# Changing an antibody Fv against Acidianus RNA polymerase subunit M

The target was DNA-directed RNA polymerase subunit M from Acidianus, or possibly one domain of it: MTNKKEKRTAIITQSDFLYGICVFRGQFLEHLFLDKNKDKLINSFKTSSIYNEVNTFDEDPLLKSICQNILDKLSQKINKIKS

The starting binder was an antibody Fv: VH: EVQLVQSGAEVKKPGASVKVSCKASGYDFSFYKIYWVRQAPGQGLEWIGEIGVLKDKKNFNEKFKSRATLTVDTSTSTAYLELSSLRSEDTAVYYCARGTGFSYWGQGTLVTVSS VL: DIQMTQSPSSLSASVGDRVTITCKASQNIGSYLAWFQQKPGKAPKGLIRSASSLLSGVPSRFSGSGSGTDFTLTISSLQPEDFATYYCQQSFNTPYTFGQGTKVEIK

Co-folded model of the target and the binder:
Amino acid sequence: MTNKKEKRTAIITQSDFLYGICVFRGQFLEHLFLDKNKDKLINSFKTSSIYNEVNTFDEDPLLKSICQNILDKLSQKINKIKS
Amino acid sequence: EVQLVQSGAEVKKPGASVKVSCKASGYDFSFYKIYWVRQAPGQGLEWIGEIGVLKDKKNFNEKFKSRATLTVDTSTSTAYLELSSLRSEDTAVYYCARGTGFSYWGQGTLVTVSS
Amino acid sequence: DIQMTQSPSSLSASVGDRVTITCKASQNIGSYLAWFQQKPGKAPKGLIRSASSLLSGVPSRFSGSGSGTDFTLTISSLQPEDFATYYCQQSFNTPYTFGQGTKVEIK
Repeated sequence: MTNKKEKRTAIITQSDFLYGICVFRGQFLEHLFLDKNKDKLINSFKTSSIYNEVNTFDEDPLLKSICQNILDKLSQKINKIKS
Repeated sequence: EVQLVQSGAEVKKPGASVKVSCKASGYDFSFYKIYWVRQAPGQGLEWIGEIGVLKDKKNFNEKFKSRATLTVDTSTSTAYLELSSLRSEDTAVYYCARGTGFSYWGQGTLVTVSS
Repeated sequence: DIQMTQSPSSLSASVGDRVTITCKASQNIGSYLAWFQQKPGKAPKGLIRSASSLLSGVPSRFSGSGSGTDFTLTISSLQPEDFATYYCQQSFNTPYTFGQGTKVEIK
């Protein structure tokens, strides 16, 4: 039997001041890490149980686009609150 | 302007070793794996192995596992492939590439093994 | 190891022609297949990942299809800059193997 559970995929991206790591299984977003500080974000990811399964980032164009859109919306919301 | 810049061409004798460098710039070096691929003259592409940078995790084509060493130096953003016990059939252009999609490639390093 | 077999090994076509290259895997690889273009003296360039997802900056005349064992790369209207060798590669299981290549020559 060669069928395997869909592998987890991690995408890191940035929108304005906000860094994010989106963790997908297939195209389904399972987890989201956010921080204004890139190093703190990476530390949060590395100390999570997800890091045991996923320890590098991917460049899948579809997943990157999904993750980027999420961060763009979040950073825009945060900027509106500050105004 | 992601760039992968490889070391220059090498000429080696059988039985020697070669170490090819791949210096990355234009992105956070720790984010993405580095892959190594070779291409013998007039031949197709052959995957050698990969190394994760965020976590030092290596996977090799079994064909090369006993002779290949993959390392990274995060302070210089440089990946290395070392291939030992060289034979004439190891004559090839060696490429490094970034990421699971192989989106960015180095310019290649010609290694010639002549007896 | 998963063997990847491309067809044809070479072809000759005119500008404007529709070109189709196939890639067959020796076992089911789902959609874990990529296509690359390589011009003489240059490093390979990624075109398509996940069987059908076009990489950034790749012209829309390139498309990929298939899943399981049978995959196709199509160039809808061949251009002079498309003469090159094309490779498929599976990323389902290590070692990540490439097809033997398909050389496309422009008449």

All structures and binding outcomes here were predicted by computation, and none was measured in an assay. Numbering runs sequentially along each chain. Binder residues are marked heavy or light, and all others belong to the target.

The site centred on a target loop, Asn55 to Asp60, which ends in three acidic residues. Heavy Arg98 formed a salt bridge with Glu59, while Asp58 paired with light Arg49 and hydrogen-bonded to heavy Thr100. Heavy Phe31, heavy Tyr32 and heavy Leu54 gathered around Phe57. Beside the loop, heavy Asp28 paired with Lys38 on a helix.

## Heavy Phe31Leu + heavy Tyr32Arg + light Asn93Glu

With these three changes, predicted affinity was lower than for the starting design. In CDR-H1, heavy Leu31 preserved the packing against Ile12 and Phe57 and the backbone hydrogen bonds to Thr56 and Phe57. Heavy Arg32 still lay against Phe57, but exchanged the tyrosine's contact with Glu59 for hydrogen bonds to the backbone of Phe57 and Asp58. Light position 93, in CDR-L3, made no lasting contact either way. The new bonds may not have repaid the loss of two aromatic rings.

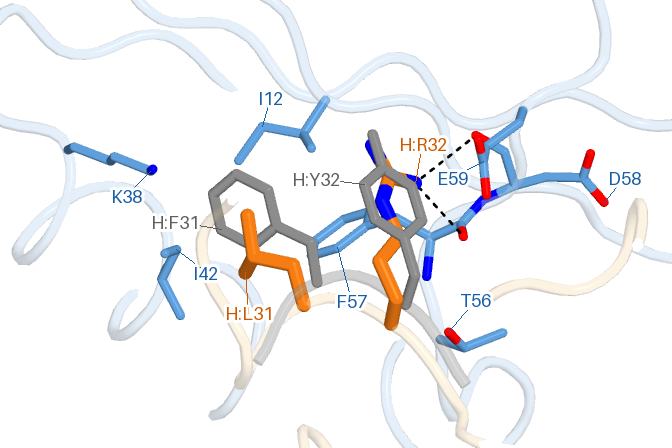
Heavy Phe31Leu + heavy Tyr32Arg, with old side chains gray, new ones orange, and target residues including Ile12, Phe57 and Glu59 blue. The close-ups each come from a single predicted structure, whose polar contacts are dashed; a bond that most other predictions lack is treated as absent in the text.

## Heavy Arg98Met

Methionine at this CDR-H3 position was predicted to diminish binding sharply. It is long like arginine but uncharged, so it could not keep the salt bridge to Glu59, and the antibody could no longer be placed reliably on the target. As the only change, it suggested that positive charge mattered here.

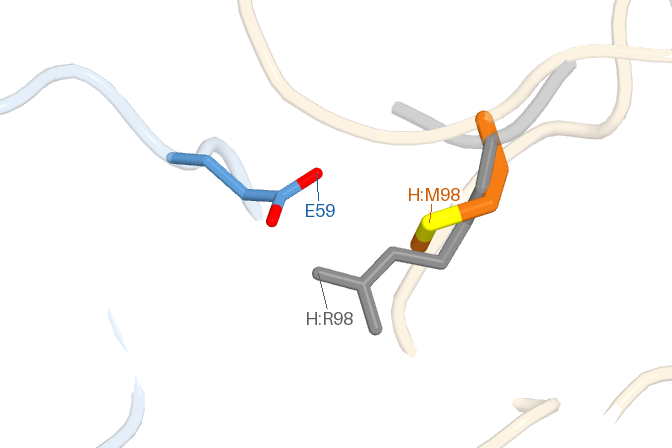
Heavy Arg98Met beside Glu59, overlaid on the earlier pose.

## Heavy Tyr32Trp + light Arg49Gln

This pair gave much lower predicted affinity. Heavy Tyr32 had rested against Phe57 and Glu59, while light Arg49, a framework residue, had paired with Asp58 and touched Asp60. No dependable complex emerged, so either the bulk of tryptophan or the loss of charge near two aspartates could have been responsible.

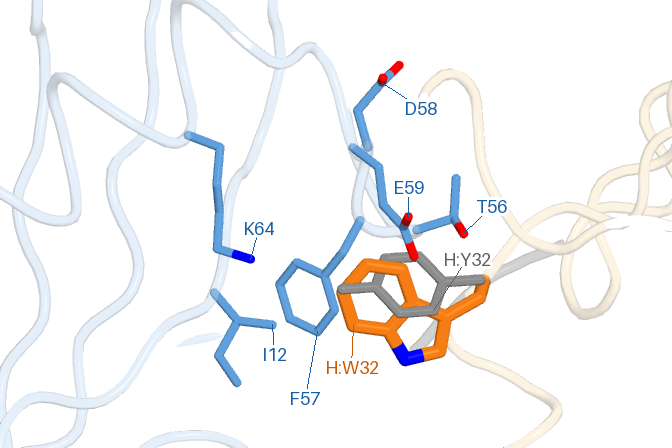
Heavy Tyr32Trp with Phe57, Asp58 and Glu59.

## Heavy Arg98Lys

Lysine at heavy position 98 was predicted to boost binding, and this candidate replaced the starting design as the running best. The salt bridge to Glu59 survived, and heavy Ser103 gained a hydrogen bond to the same glutamate. Heavy Leu54 also gave up Phe57 and met Asn55. Comparison with methionine suggested that the charge was the useful feature, with lysine's smaller tip perhaps leaving room for Glu59 to take another partner.

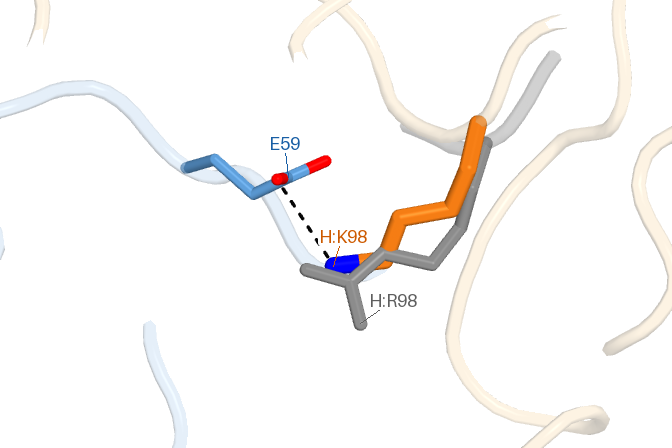
Heavy Arg98Lys beside Glu59.

## Heavy Lys98Asn + heavy Thr100Leu + light Ser91Leu

These changes left predicted affinity far below that of the running best. Heavy Asn98 lost the salt bridge to Glu59, and heavy Leu100 lost threonine's hydrogen bond to Asp58. The antibody adopted a different pose, in which Pro61 met both heavy Leu100 and light Leu91, a position previously without a stable contact. Removing polar partners of the acidic loop probably undermined the original arrangement.

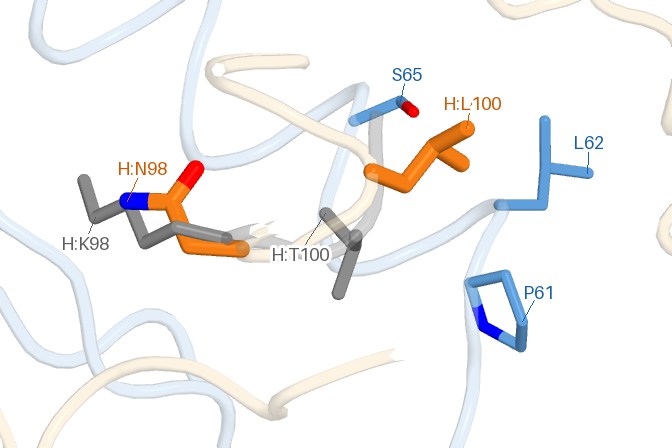
Heavy Thr100Leu + heavy Lys98Asn with Pro61, Leu62 and Ser65, the old binder overlaid on the new pose.

## Heavy Leu54Ile + heavy Lys98Thr

Together, these changes were predicted to diminish binding greatly. In CDR-H2, heavy Leu54 had touched Tyr51, Asn55 and Thr56, whereas isoleucine reached only Phe57. Heavy Thr98 let go of Glu59. The pose shifted, bringing light Tyr32 to Asp60 but breaking the backbone hydrogen bonds of heavy Phe31. The missing charge was again a likely cause, although isoleucine's branch near the backbone may have contributed.

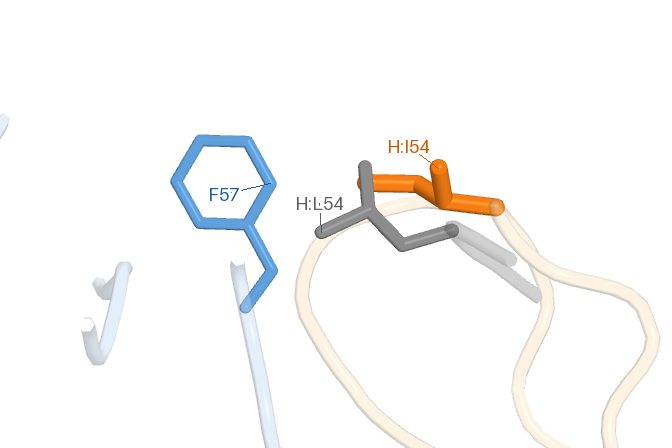
Heavy Leu54Ile beside Phe57, the old binder overlaid on the new pose.

## Heavy Lys57Arg + light Tyr32Phe

For this conservative pair, predicted affinity was much lower. Heavy Lys57 in CDR-H2 had only grazed Asn55, and arginine packed against it and added a hydrogen bond. In CDR-L1, light Phe32 lost the tyrosine's faint contact with Lys7. The missing hydroxyl may have mattered, but these contacts did not explain so large a drop.

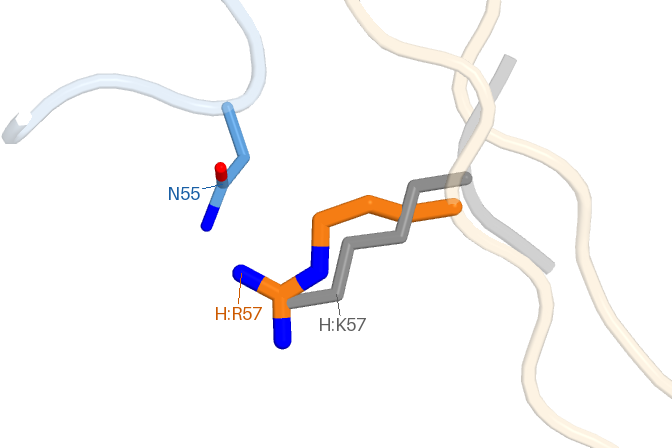
Heavy Lys57Arg beside Asn55.

## Heavy Leu54Arg + light Phe92Ala

The candidate carrying both changes had far lower predicted affinity and no trustworthy bound structure. Arginine put a long, charged side chain where leucine had fitted against Tyr51, Asn55 and Thr56. Alanine removed the CDR-L3 ring that had rested on Thr2. Either could have disrupted the packing.

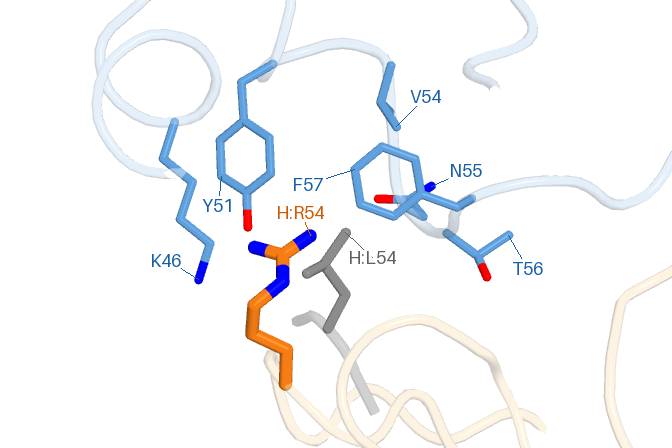
Heavy Leu54Arg with Lys46, Tyr51, Asn55 and Thr56, overlaid on the earlier pose.

## Heavy Phe31Ser + heavy Leu54Tyr + heavy Ser103Thr

This combination was predicted to diminish binding severely, and its placement on the target was uncertain. Serine was probably too small to replace heavy Phe31 against Ile12, Lys38, Ile42 and Phe57, and tyrosine may have crowded the space beside Tyr51. Heavy Thr103 retained a hydroxyl like the one that had bonded to Glu59, making it chemically the mildest change.

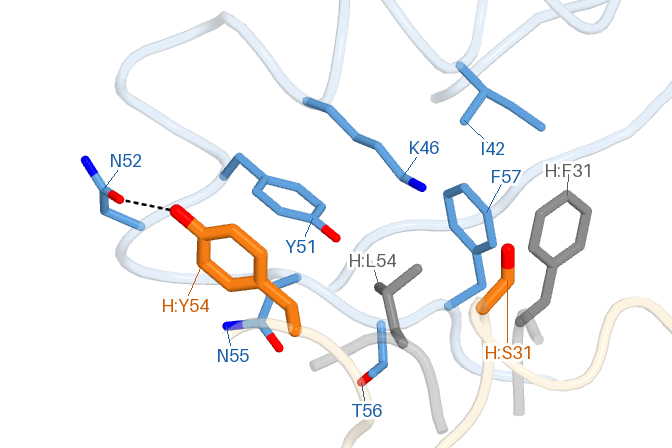
Heavy Phe31Ser + heavy Leu54Tyr with Ile42, Tyr51 and Phe57.

## Heavy Asp28Phe + heavy Thr100Ile

These two hydrophobic replacements lowered predicted affinity. In CDR-H1, heavy Phe28 lay against Lys38 and Ile42 but gave up the salt bridge to Lys38. Heavy Ile100 touched Thr56 and Asp58 but lacked threonine's hydrogen bond to Asp58. Nonpolar contact seemed a poor substitute for polar pairing with these charged residues. The running best still carried only heavy Arg98Lys.

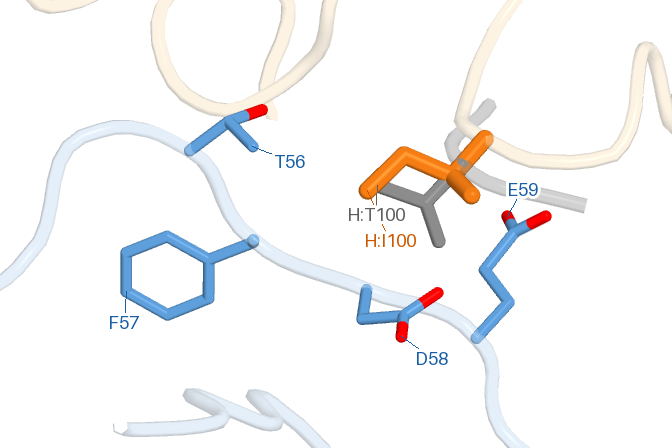
Heavy Thr100Ile with Thr56, Phe57, Asp58 and Glu59.

## Heavy Phe31Glu + heavy Ser103Thr + light Phe92Asp

With these three changes, predicted affinity was higher, and all were carried forward. Heavy Glu31 lost the ring's contact with Ile42, but still packed against Ile12 and Phe57, kept the backbone hydrogen bonds and added a salt bridge to Lys38. Heavy Thr103 maintained the bond to Glu59. Light Asp92 exchanged packing on Thr2 for salt bridges to Lys4 and Lys7, plus a backbone hydrogen bond to Lys7. Matching the target's lysines with acids plausibly explained the gain, though no single change could be credited.

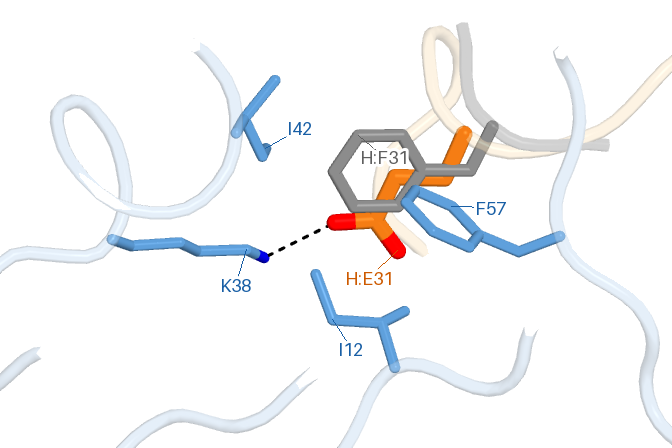
Heavy Phe31Glu with Ile12, Lys38, Ile42 and Phe57.

## Heavy Gly52Tyr + heavy Thr100Asn + light Ser53Asn

This set gave much lower predicted affinity than the new running best. In CDR-H2, heavy Tyr52 pressed against Thr56, where glycine had made no lasting contact. Heavy Asn100 hydrogen-bonded to Asp58, which threonine by now only brushed, and light Asn53 in CDR-L2 came just within reach of Asp60. Despite these additions, heavy Glu31 lost its backbone pairing with Phe57. A large ring in place of glycine may have nudged the target loop out of position.

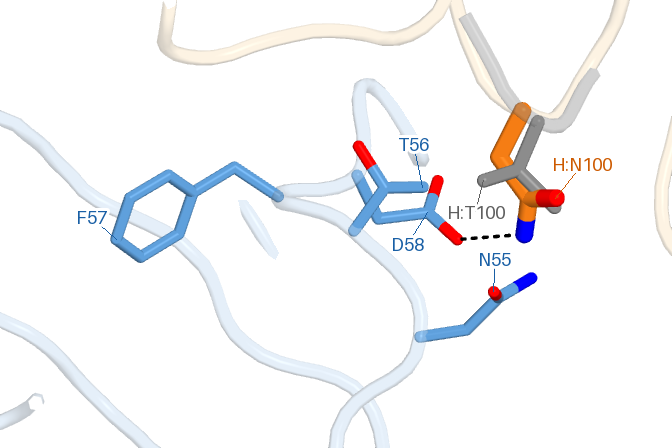
Heavy Thr100Asn with Asn55, Thr56, Phe57 and Asp58.

## Heavy Lys33Tyr + light Asn28Gln + light Arg49Asn

These replacements were predicted to diminish binding steeply, leaving no reliable pose. In CDR-H1, heavy Lys33 had held Thr56 through packing and a backbone hydrogen bond, while light Asn28 in CDR-L1 had merely skimmed Lys4. Light Arg49 had formed salt bridges with both Asp58 and Asp60. Losing that charge was a plausible cause, as was the new ring beside Thr56.

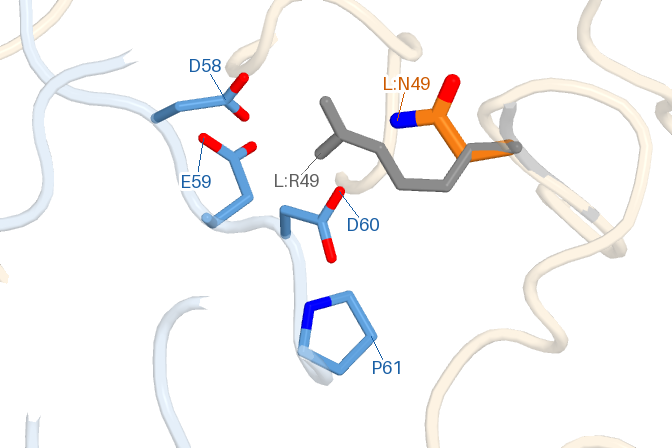
Light Arg49Asn with Asp58, Glu59, Asp60 and Pro61, overlaid on the earlier pose.

## Heavy Thr100Asn + heavy Phe102Met

This CDR-H3 pair was predicted to boost binding and joined the running best. Where threonine had only brushed the loop, heavy Asn100 packed against Asp58, hydrogen-bonded to it and made a backbone hydrogen bond to Glu59. Heavy Gly101 gained a backbone bond to Glu59 too. Heavy Met102 touched Glu59 lightly, whereas phenylalanine had made no stable contact, so its flexibility may have helped CDR-H3 settle. The same asparagine had appeared alongside heavy Gly52Tyr + light Ser53Asn with the opposite outcome, showing how much the accompanying changes mattered.

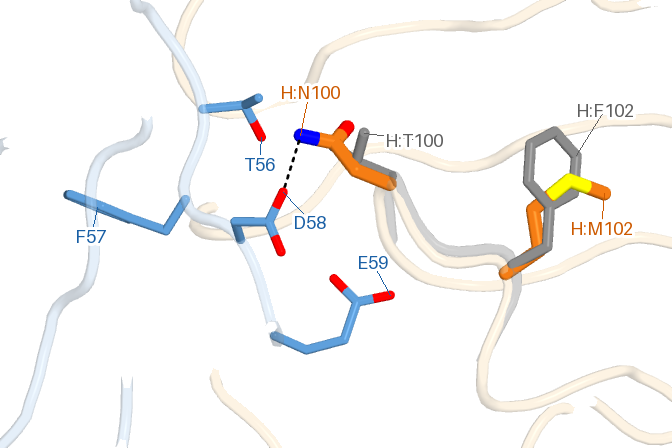
Heavy Thr100Asn + heavy Phe102Met with Thr56, Phe57, Asp58 and Glu59.

## Heavy Asn100Tyr + light Arg49Leu

With this pair, predicted affinity was far lower, and the complex could not be modelled with confidence. Asp58 was deprived of both the amide of heavy Asn100 and the charge of light Arg49. A bulky ring and a nonpolar leucine probably suited this acidic surface poorly.

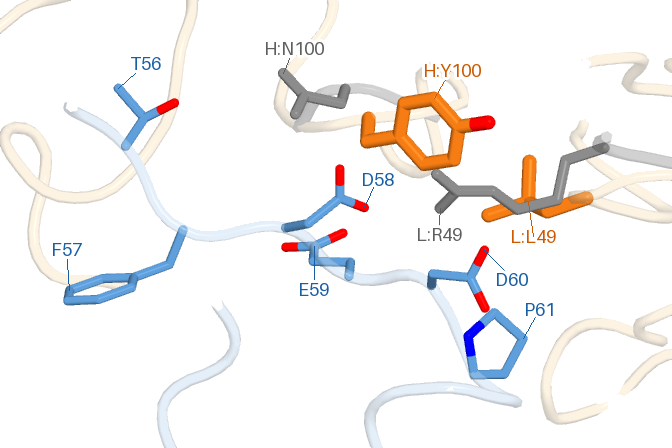
Heavy Asn100Tyr + light Arg49Leu with target residues Thr56 to Pro61.

## The final design and what the target wants

The best design overall was: VH: EVQLVQSGAEVKKPGASVKVSCKASGYDFSEYKIYWVRQAPGQGLEWIGEIGVLKDKKNFNEKFKSRATLTVDTSTSTAYLELSSLRSEDTAVYYCAKGNGMTYWGQGTLVTVSS VL: DIQMTQSPSSLSASVGDRVTITCKASQNIGSYLAWFQQKPGKAPKGLIRSASSLLSGVPSRFSGSGSGTDFTLTISSLQPEDFATYYCQQSDNTPYTFGQGTKVEIK

It carried heavy Phe31Glu + heavy Arg98Lys + heavy Thr100Asn + heavy Phe102Met + heavy Ser103Thr + light Phe92Asp. Its predicted affinity was much higher than that of the starting design, and its interface was modelled with confidence.

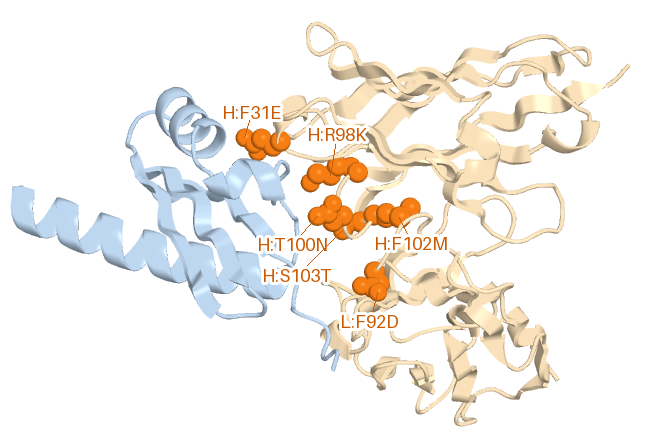
The whole final complex, with the target pale blue, the binder pale orange and side chains that differ from the start as orange spheres.

The predictions favored positive charges and hydrogen-bond donors facing Asp58 to Asp60: light Arg49, heavy Asn100 and a hydroxyl at heavy position 103. Lysine did best of the residues tried at heavy position 98, although its salt bridge was not among the final model's contacts. Facing the target's lysines, they favored acids, with heavy Asp28 and heavy Glu31 at Lys38, and light Asp92 at Lys4 and Lys7, supported by light Tyr32. Around Tyr51, Thr56 and Phe57, they favored keeping the packing of heavy Tyr32 and heavy Leu54 and the backbone hydrogen bonds of CDR-H1.

The clearest thing to avoid was a neutral residue at heavy position 98. On the less direct evidence of combined changes, the predictions also disfavored replacing light Arg49 or heavy Leu54, putting hydrophobic or aromatic residues at heavy position 100, and crowding the target loop with larger rings.